Side-chain changes in a minibinder against Cardiobacterium LptE

The binder covers a surface of the LPS-assembly lipoprotein LptE from Cardiobacterium where an exposed strand runs beside a helix, mixing charged, aromatic and aliphatic side chains. The 74-residue minibinder meets the strand with its N-terminal loop, and the helix mainly with its own first and third helices. No binding measurements enter this account; every structure and outcome is a prediction.

Target sequence: MKRRLLLATLPFALAACGFHLKGAQQANHVHSIHLELPSGNDELADAIRATLRQQDIAESAEAAVRVTISDIDHQRVRTTTGSTGDTQEIELFDSFRATISENGETRGSQTFTARSNVLYRSNAYLGSRAEEAEAHQQLARDNAGKLIRYLNATIR

Starting binder: SNRERYSWREDYKALQYMVPFMRQVLERNPDITLEELENAVRRKAKDYPDELIDMALQGAKQVYREFRARRAAQ

Predicted complex (target, then binder):
Amino acid sequence: MKRRLLLATLPFALAACGFHLKGAQQANHVHSIHLELPSGNDELADAIRATLRQQDIAESAEAAVRVTISDIDHQRVRTTTGSTGDTQEIELFDSFRATISENGETRGSQTFTARSNVLYRSNAYLGSRAEEAEAHQQLARDNAGKLIRYLNATIR
Amino acid sequence: SNRERYSWREDYKALQYMVPFMRQVLERNPDITLEELENAVRRKAKDYPDELIDMALQGAKQVYREFRARRAAQ
Repeated sequence: MKRRLLLATLPFALAACGFHLKGAQQANHVHSIHLELPSGNDELADAIRATLRQQDIAESAEAAVRVTISDIDHQRVRTTTGSTGDTQEIELFDSFRATISENGETRGSQTFTARSNVLYRSNAYLGSRAEEAEAHQQLARDNAGKLIRYLNATIR
Repeated sequence: SNRERYSWREDYKALQYMVPFMRQVLERNPDITLEELENAVRRKAKDYPDELIDMALQGAKQVYREFRARRAAQ
């Protein structure tokens, strides 16, 4: 009686283990990439690598899938003074191009752009500068998410 | 409105470097004027692009105001 119950639970444990390993099935066929990113872009690199780890994608120089980042650009535009007259809104734009290849063959290329606004307060300039830097870090995370979704859609 | 390409990282690093300098100048010279602080900033940042110098001077105005407010409260 007890041994039959133990034998019956073993197939269930194997199924649960298989379910755990397949938790992100069908949406992610990429297991490793070779990431090429220009130096001096630590925030973007950190954001991409964090997203790769979240998606269980390894980084390897020998990977068949190569992701090449180029045309990294940071832009700002000053908008009109805020309604109180003591603030200014700055619109930020971060962009880059990613080219995905597999075994040396280009599979796709796309430009990713993220935008955000930062409000500059005349009496809190240093805090507003810190908010701008934080905004660029968030834009890098947003674009990293877009990139990895594009990678998964491109490599099936 | 016109989009301007810039190096937000260099701006942030410059400010992180210059603010401690401004505070040190004020601690060692508590009676200087804002103009004198701004001149010290210009000398320290003489090799910076004009944009970074202007940013540092905006930071100096805030650092100076905060310093004055702290002394007035003592």

Each mutant is made from, and compared with, the current lead, initially the starting design.

1. E4M alters a loop residue whose backbone hydrogen-bonds to target R76, and R65K a helix 3 residue grazing target S122 and N123. The mutant ranks worse. It has no reliable binding pose, so neither change can be singled out.

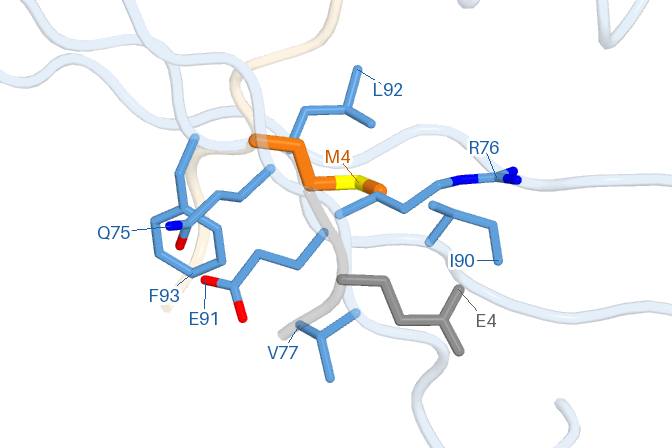
E4M overlaid on the lead's pose near target Q75, R76 and V77, with the old side chain gray, the new one orange and target residues blue. These views use one predicted model apiece and draw its polar contacts as dashes; only those that persist from model to model count as bonds in the text.

2. Y6F, D11E and E51Y come together. Loop residue Y6 lies against target H74, Q75 and R76 and hydrogen-bonds to E132 and H136; D11 pairs with target R129, while E51 makes no lasting contact. Predicted affinity is lower. The placement becomes uncertain, possibly because phenylalanine lacks the hydrogen-bonding hydroxyl.

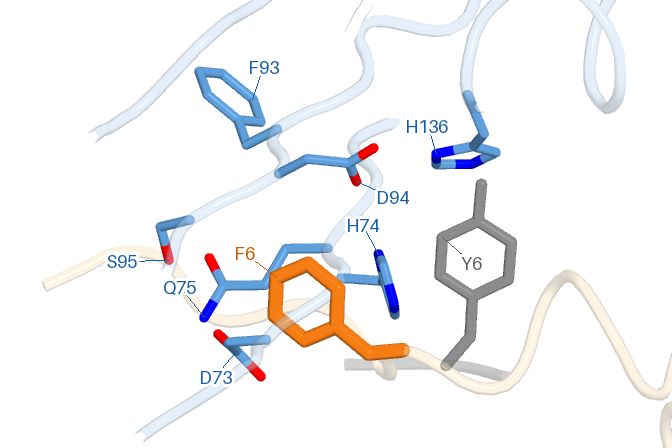
Y6F overlaid on the lead's pose, with target H74, Q75 and H136.

3. R3V replaces a loop arginine resting on target Q75 and F93, near the like-charged R115. D31G and L37H lie away from the interface. The combination is expected to reduce affinity. No dependable pose emerges, and the contacts offer no explanation.

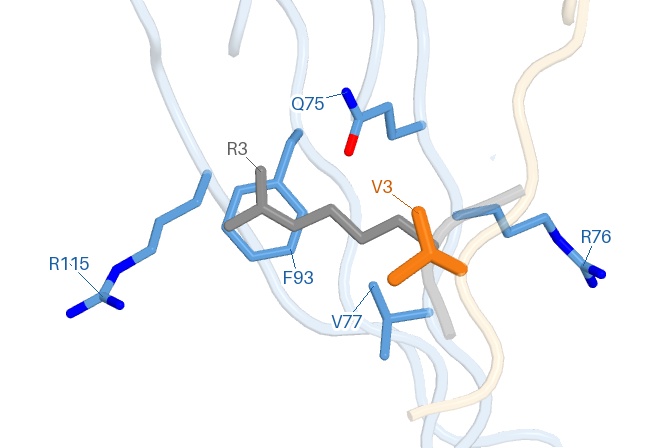
R3V with target Q75, V77, F93 and R115.

4. R3V is now joined by S7N, at a noncontacting loop position, and Q62E in helix 3. Q62 touches target A124 and L126 and hydrogen-bonds to the backbone of Y125 and L126. This mutant ranks better and becomes the current lead. V3 sits against target Q75 and V77, E62 keeps both hydrogen bonds and adds packing on Y125, and binder R65 bonds to the backbone of target N123. Relief of charge repulsion at position 3 and a carboxylate suited to backbone amides may both help.

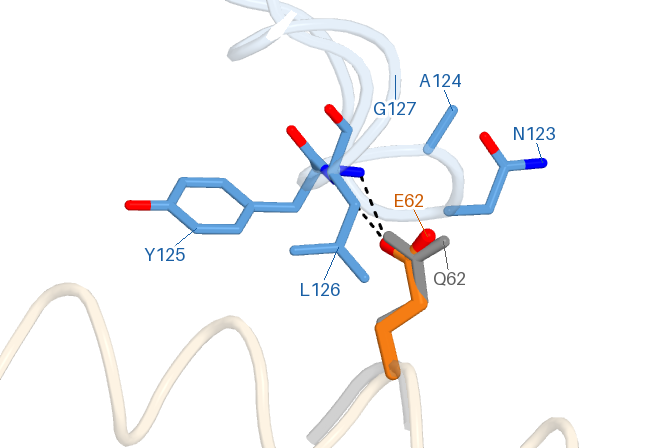
Q62E with target A124, Y125 and L126.

5. The changes are N2Q, Y12L and R65K. N2 brushes target R76 to R78, Y12 in helix 1 covers target R129, A130 and A133, and R65 bonds to the target's N123 backbone. Predicted affinity is much lower. The model cannot place the binder with confidence; leucine may cover the small alanines less well than a ring, though it is not tested alone.

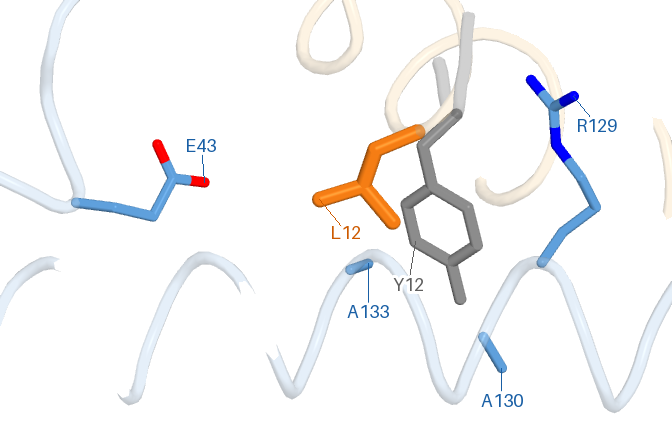
Y12L with target R129, A130 and A133.

6. N2V, E4T and Y6F all fall in the loop, where N2 skims the target strand, E4 lies along target R76, and Y6 bonds to target E132 and H136. The mutant ranks far worse. No convincing pose remains, and the missing hydroxyl is again one possible cause.

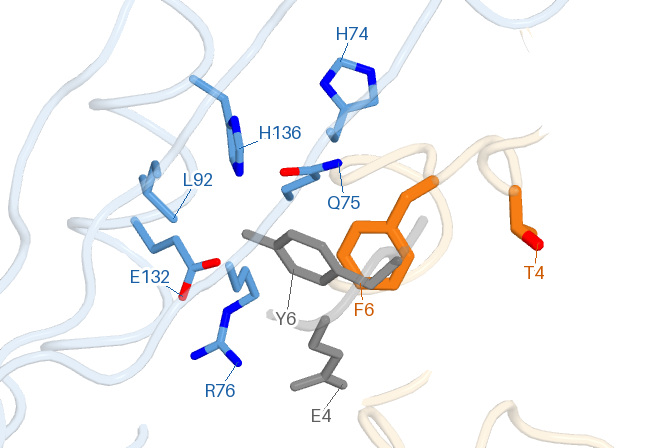
Y6F and E4T with target H74, R76, E132 and H136.

7. R5H replaces a loop arginine that touches target Q75 and forms a salt bridge with D73, while G59A alters a helix 3 glycine just reaching target Y125 and L126. Together they are expected to enhance affinity, and both are carried forward. H5 hydrogen-bonds to target D73 and stays against Q75; A59 meets target Y125, although binder L15 loses contact with target L126. The added methyl may fill a gap and steady the helix, but its contribution is not isolated.

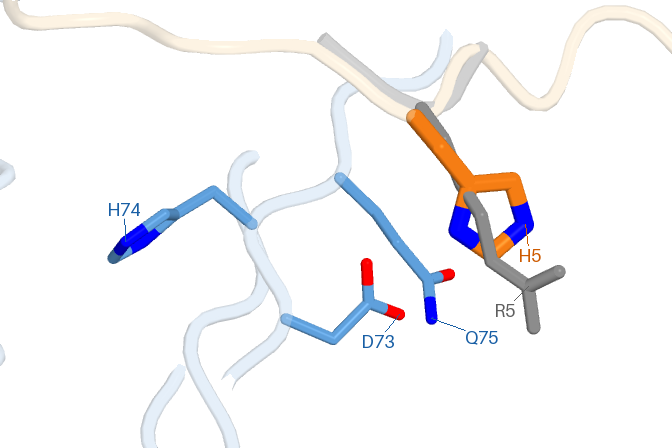
R5H with target D73, H74 and Q75.

8. N2Q and E4Y accompany W8M. N2 is peripheral, E4 now has a salt bridge with target R76, and W8 in helix 1 sits among target E43, H74, A133 and H136. Predicted affinity is far lower. With no trustworthy pose, loss of the broad indole and loss of the charge pair are both plausible reasons.

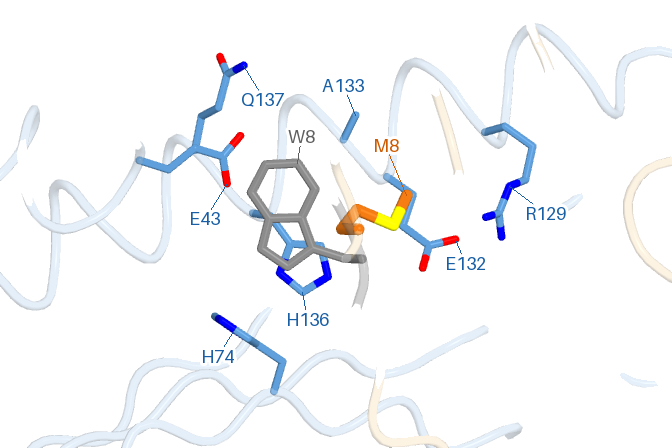
W8M with target E43, H74, A133 and H136.

9. N2L, R9I and D11E alter the marginal N2 and two helix 1 salt bridges, R9 to target E43 and D11 to target R129. The ranking is essentially unchanged, and the current lead stays. L2 remains marginal, and I9 touches target E43 without pairing. E11 reaches both target R76 and R129 but approaches the like-charged E132, so gains and losses may cancel.

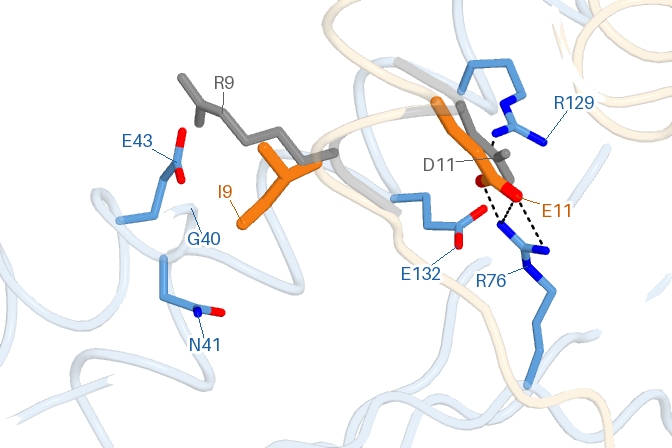
D11E and R9I with target E43, R76, R129 and E132.

10. Y12W enlarges a ring that, in the current lead, rests on target A133. N39D in helix 2 and E51N in helix 3 alter residues without stable target contacts. Predicted affinity is higher, and all three are retained. W12 spans target R129, A130 and A133, whereas D39 and N51 stay off the interface. Wider coverage of the target helix is the likeliest reason, though the other changes could contribute.

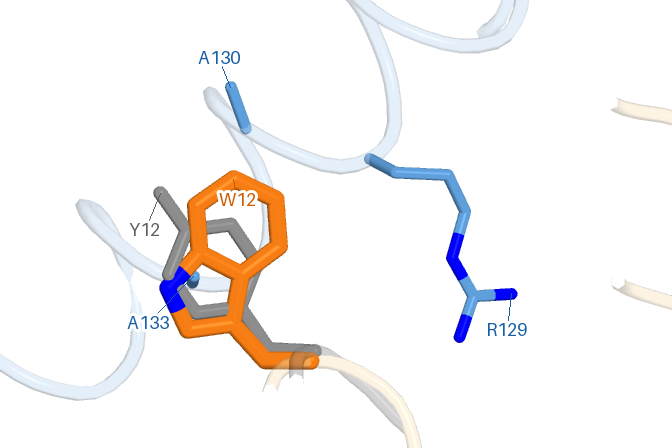
Y12W with target R129, A130 and A133.

11. Q58H alone changes a helix 3 residue lying against target Y125. Predicted affinity is about the same, and the change is not adopted. Histidine makes the same contact, suggesting that either side chain suffices.

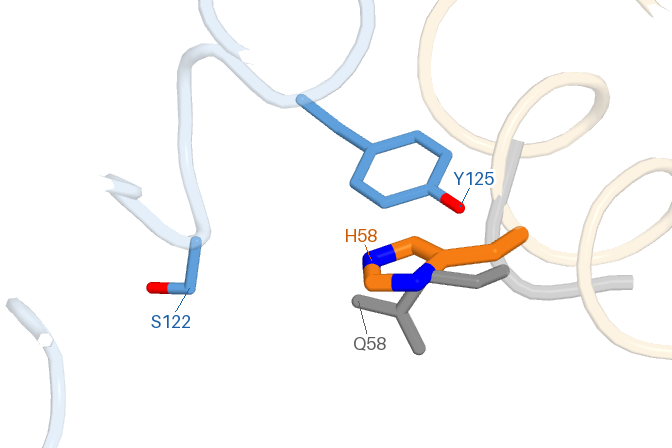
Q58H with target S122 and Y125.

12. E62I replaces the glutamate that touches target A124 to L126 and bonds to the backbone of Y125 and L126. This single change is expected to reduce affinity sharply. I62 touches only target Y125; binder M55 and Q58 lose that residue, and binder R9 loses a salt bridge to target D42. Isoleucine's side chain cannot accept hydrogen bonds, which probably leaves helix 3 without its anchor.

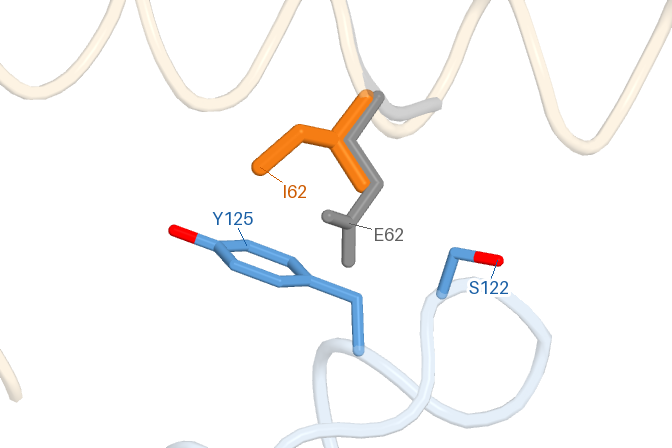
E62I with target S122 and Y125, the old binder overlaid on the new pose.

13. R9A removes an arginine that forms salt bridges with target D42 and E43. The mutant ranks better and takes over as the current lead. A9 scarcely reaches target E43, so the contacts do not explain the gain. The bridges appear dispensable, as the earlier isoleucine also suggests.

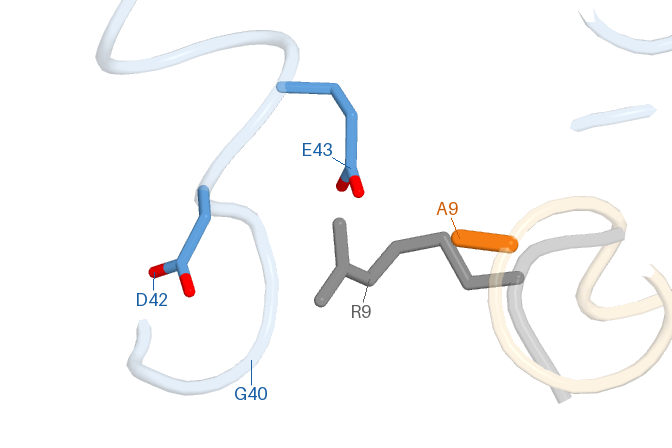
R9A with target G40, D42 and E43.

14. Y6F and E62A remove the groups that hydrogen-bond to target E132 and H136 and to the target's Y125 and L126 backbone, respectively. Predicted affinity is much lower. The binder has no well-defined position, perhaps because two separate polar anchors disappear together.

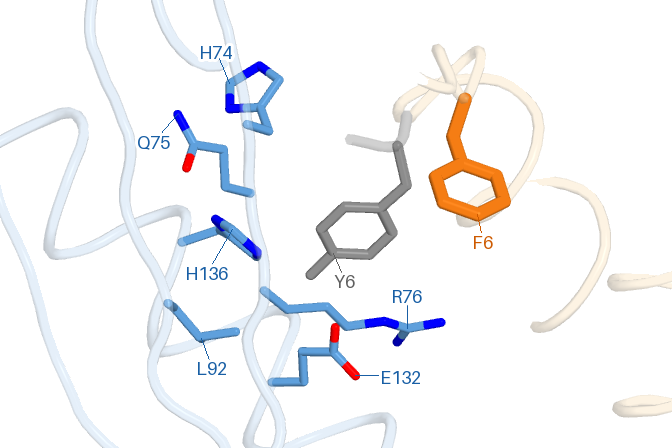
Y6F overlaid on the lead's pose, with target H74, E132 and H136.

15. Y6D, L15K and V19P replace the tyrosine between the target's strand and helix, and two helix 1 residues touching target R129 and L126, respectively. The result ranks far worse. No pose is credible, and each change is suspect: aspartate loses the ring, lysine brings positive charge toward an arginine, and proline can break a helix.

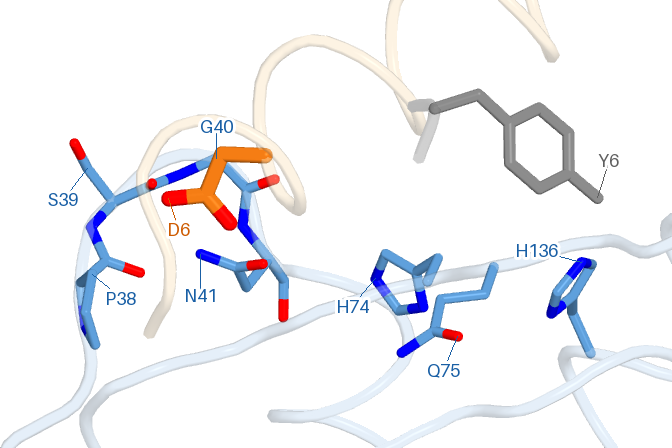
Y6D overlaid on the lead's pose, with target H74, Q75 and H136.

16. V19P, A59L and E62Q surround target L126, which all three original residues touch; A59 and E62 also meet target Y125. A large reduction in affinity is expected. The pose is unresolved. Since glutamine makes the position 62 hydrogen bonds in the starting design, helix distortion by proline or crowding by leucine seems more likely.

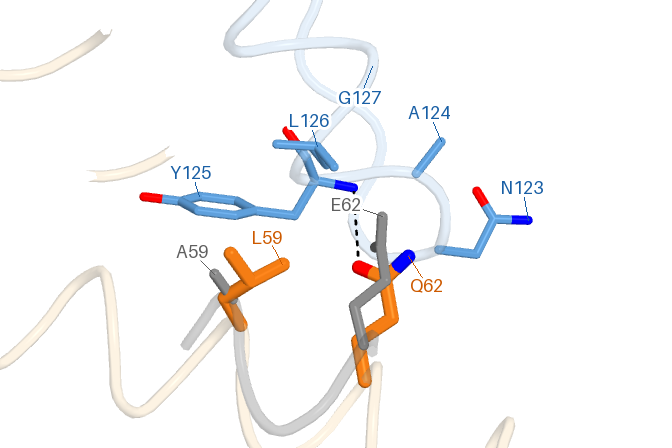
E62Q and A59L with target A124, Y125 and L126.

17. Y6L is the sole change, at the residue linking target H74, Q75 and R76 with E132 and H136. The mutant ranks much worse. L6 keeps the backbone bond to target H74 but packs only against R76, while binder E4 and W8 lose packing on target R76 and Q137, respectively. Leucine apparently lacks the reach and polar tip to join strand and helix.

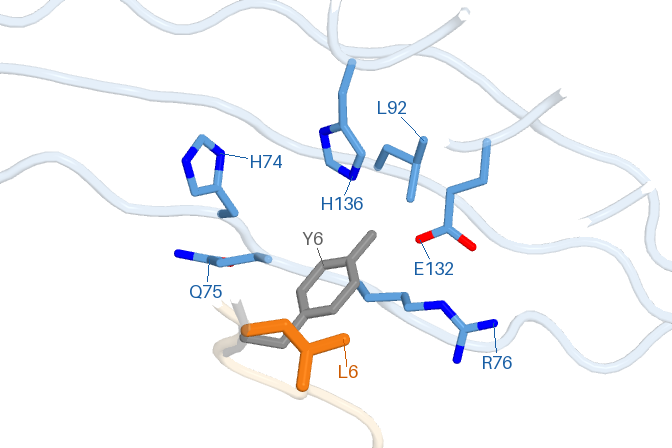
Y6L with target H74, R76, E132 and H136.

18. E4R, D11V and E62P replace three acids, which engage target R76, R129 and the Y125 and L126 backbone, respectively. Predicted affinity is far lower. No firm pose is found. Two salt-bridge partners and a hydrogen-bond acceptor vanish, and arginine may repel target R76, so the causes cannot be separated.

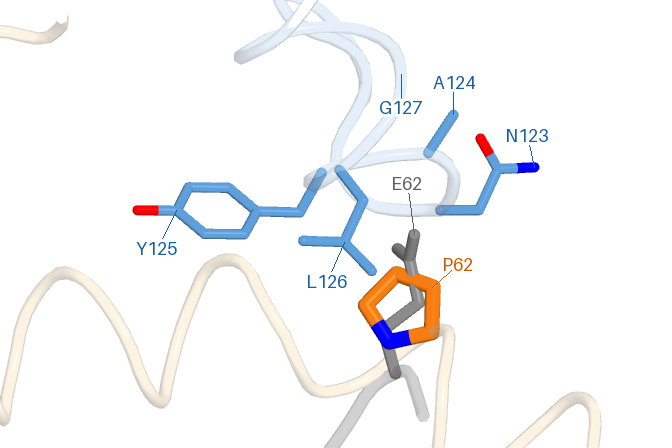
E62P overlaid on the lead's pose, with target A124, Y125 and L126.

The best design overall is mutant 13, carrying R3V, R5H, S7N, R9A, Y12W, N39D, E51N, G59A and Q62E. It ranks far better than the start and has a confidently predicted interface.

Final binder: SNVEHYNWAEDWKALQYMVPFMRQVLERNPDITLEELEDAVRRKAKDYPDNLIDMALQAAKEVYREFRARRAAQ

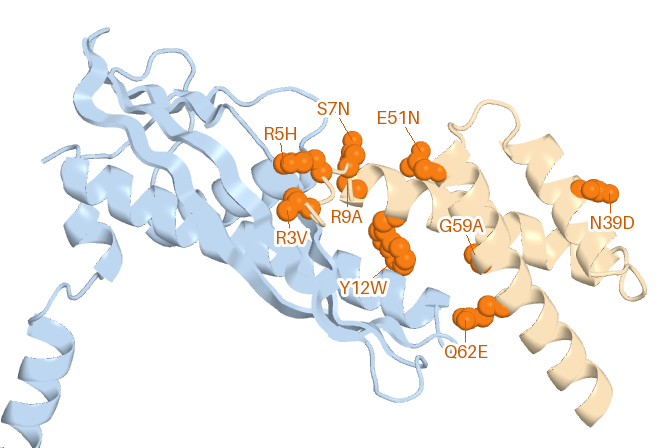
The final complex, with the target pale blue, the binder pale orange and side chains that differ from the start as orange spheres.

The predictions favor a binder with two anchors, each supported by a single-change mutant. One is tyrosine at position 6, in a loop whose backbone pairs with target H74 and R76, with its side chain reaching E132 and H136. The other is a hydrogen-bond acceptor at position 62, glutamate in the best design, facing the backbone of target Y125 and L126.

On less direct evidence, they favor tryptophans at binder positions 8 and 12 around target A133, acids at 4 and 11 opposite target R76 and R129, valine at 3 and histidine at 5 along the target strand, and alanine at 59 beside target Y125. Nonpolar binder residues 15, 19 and 55 complete the cover of target Y125, L126 and R129. Position 9 is better served by alanine than arginine, and 58 accepts glutamine or histidine. The clearest changes to avoid are aliphatic replacements at either anchor; phenylalanine at 6, smaller residues at 8 or 12, and prolines in the contacting helices also fare poorly, though only in combination with other changes.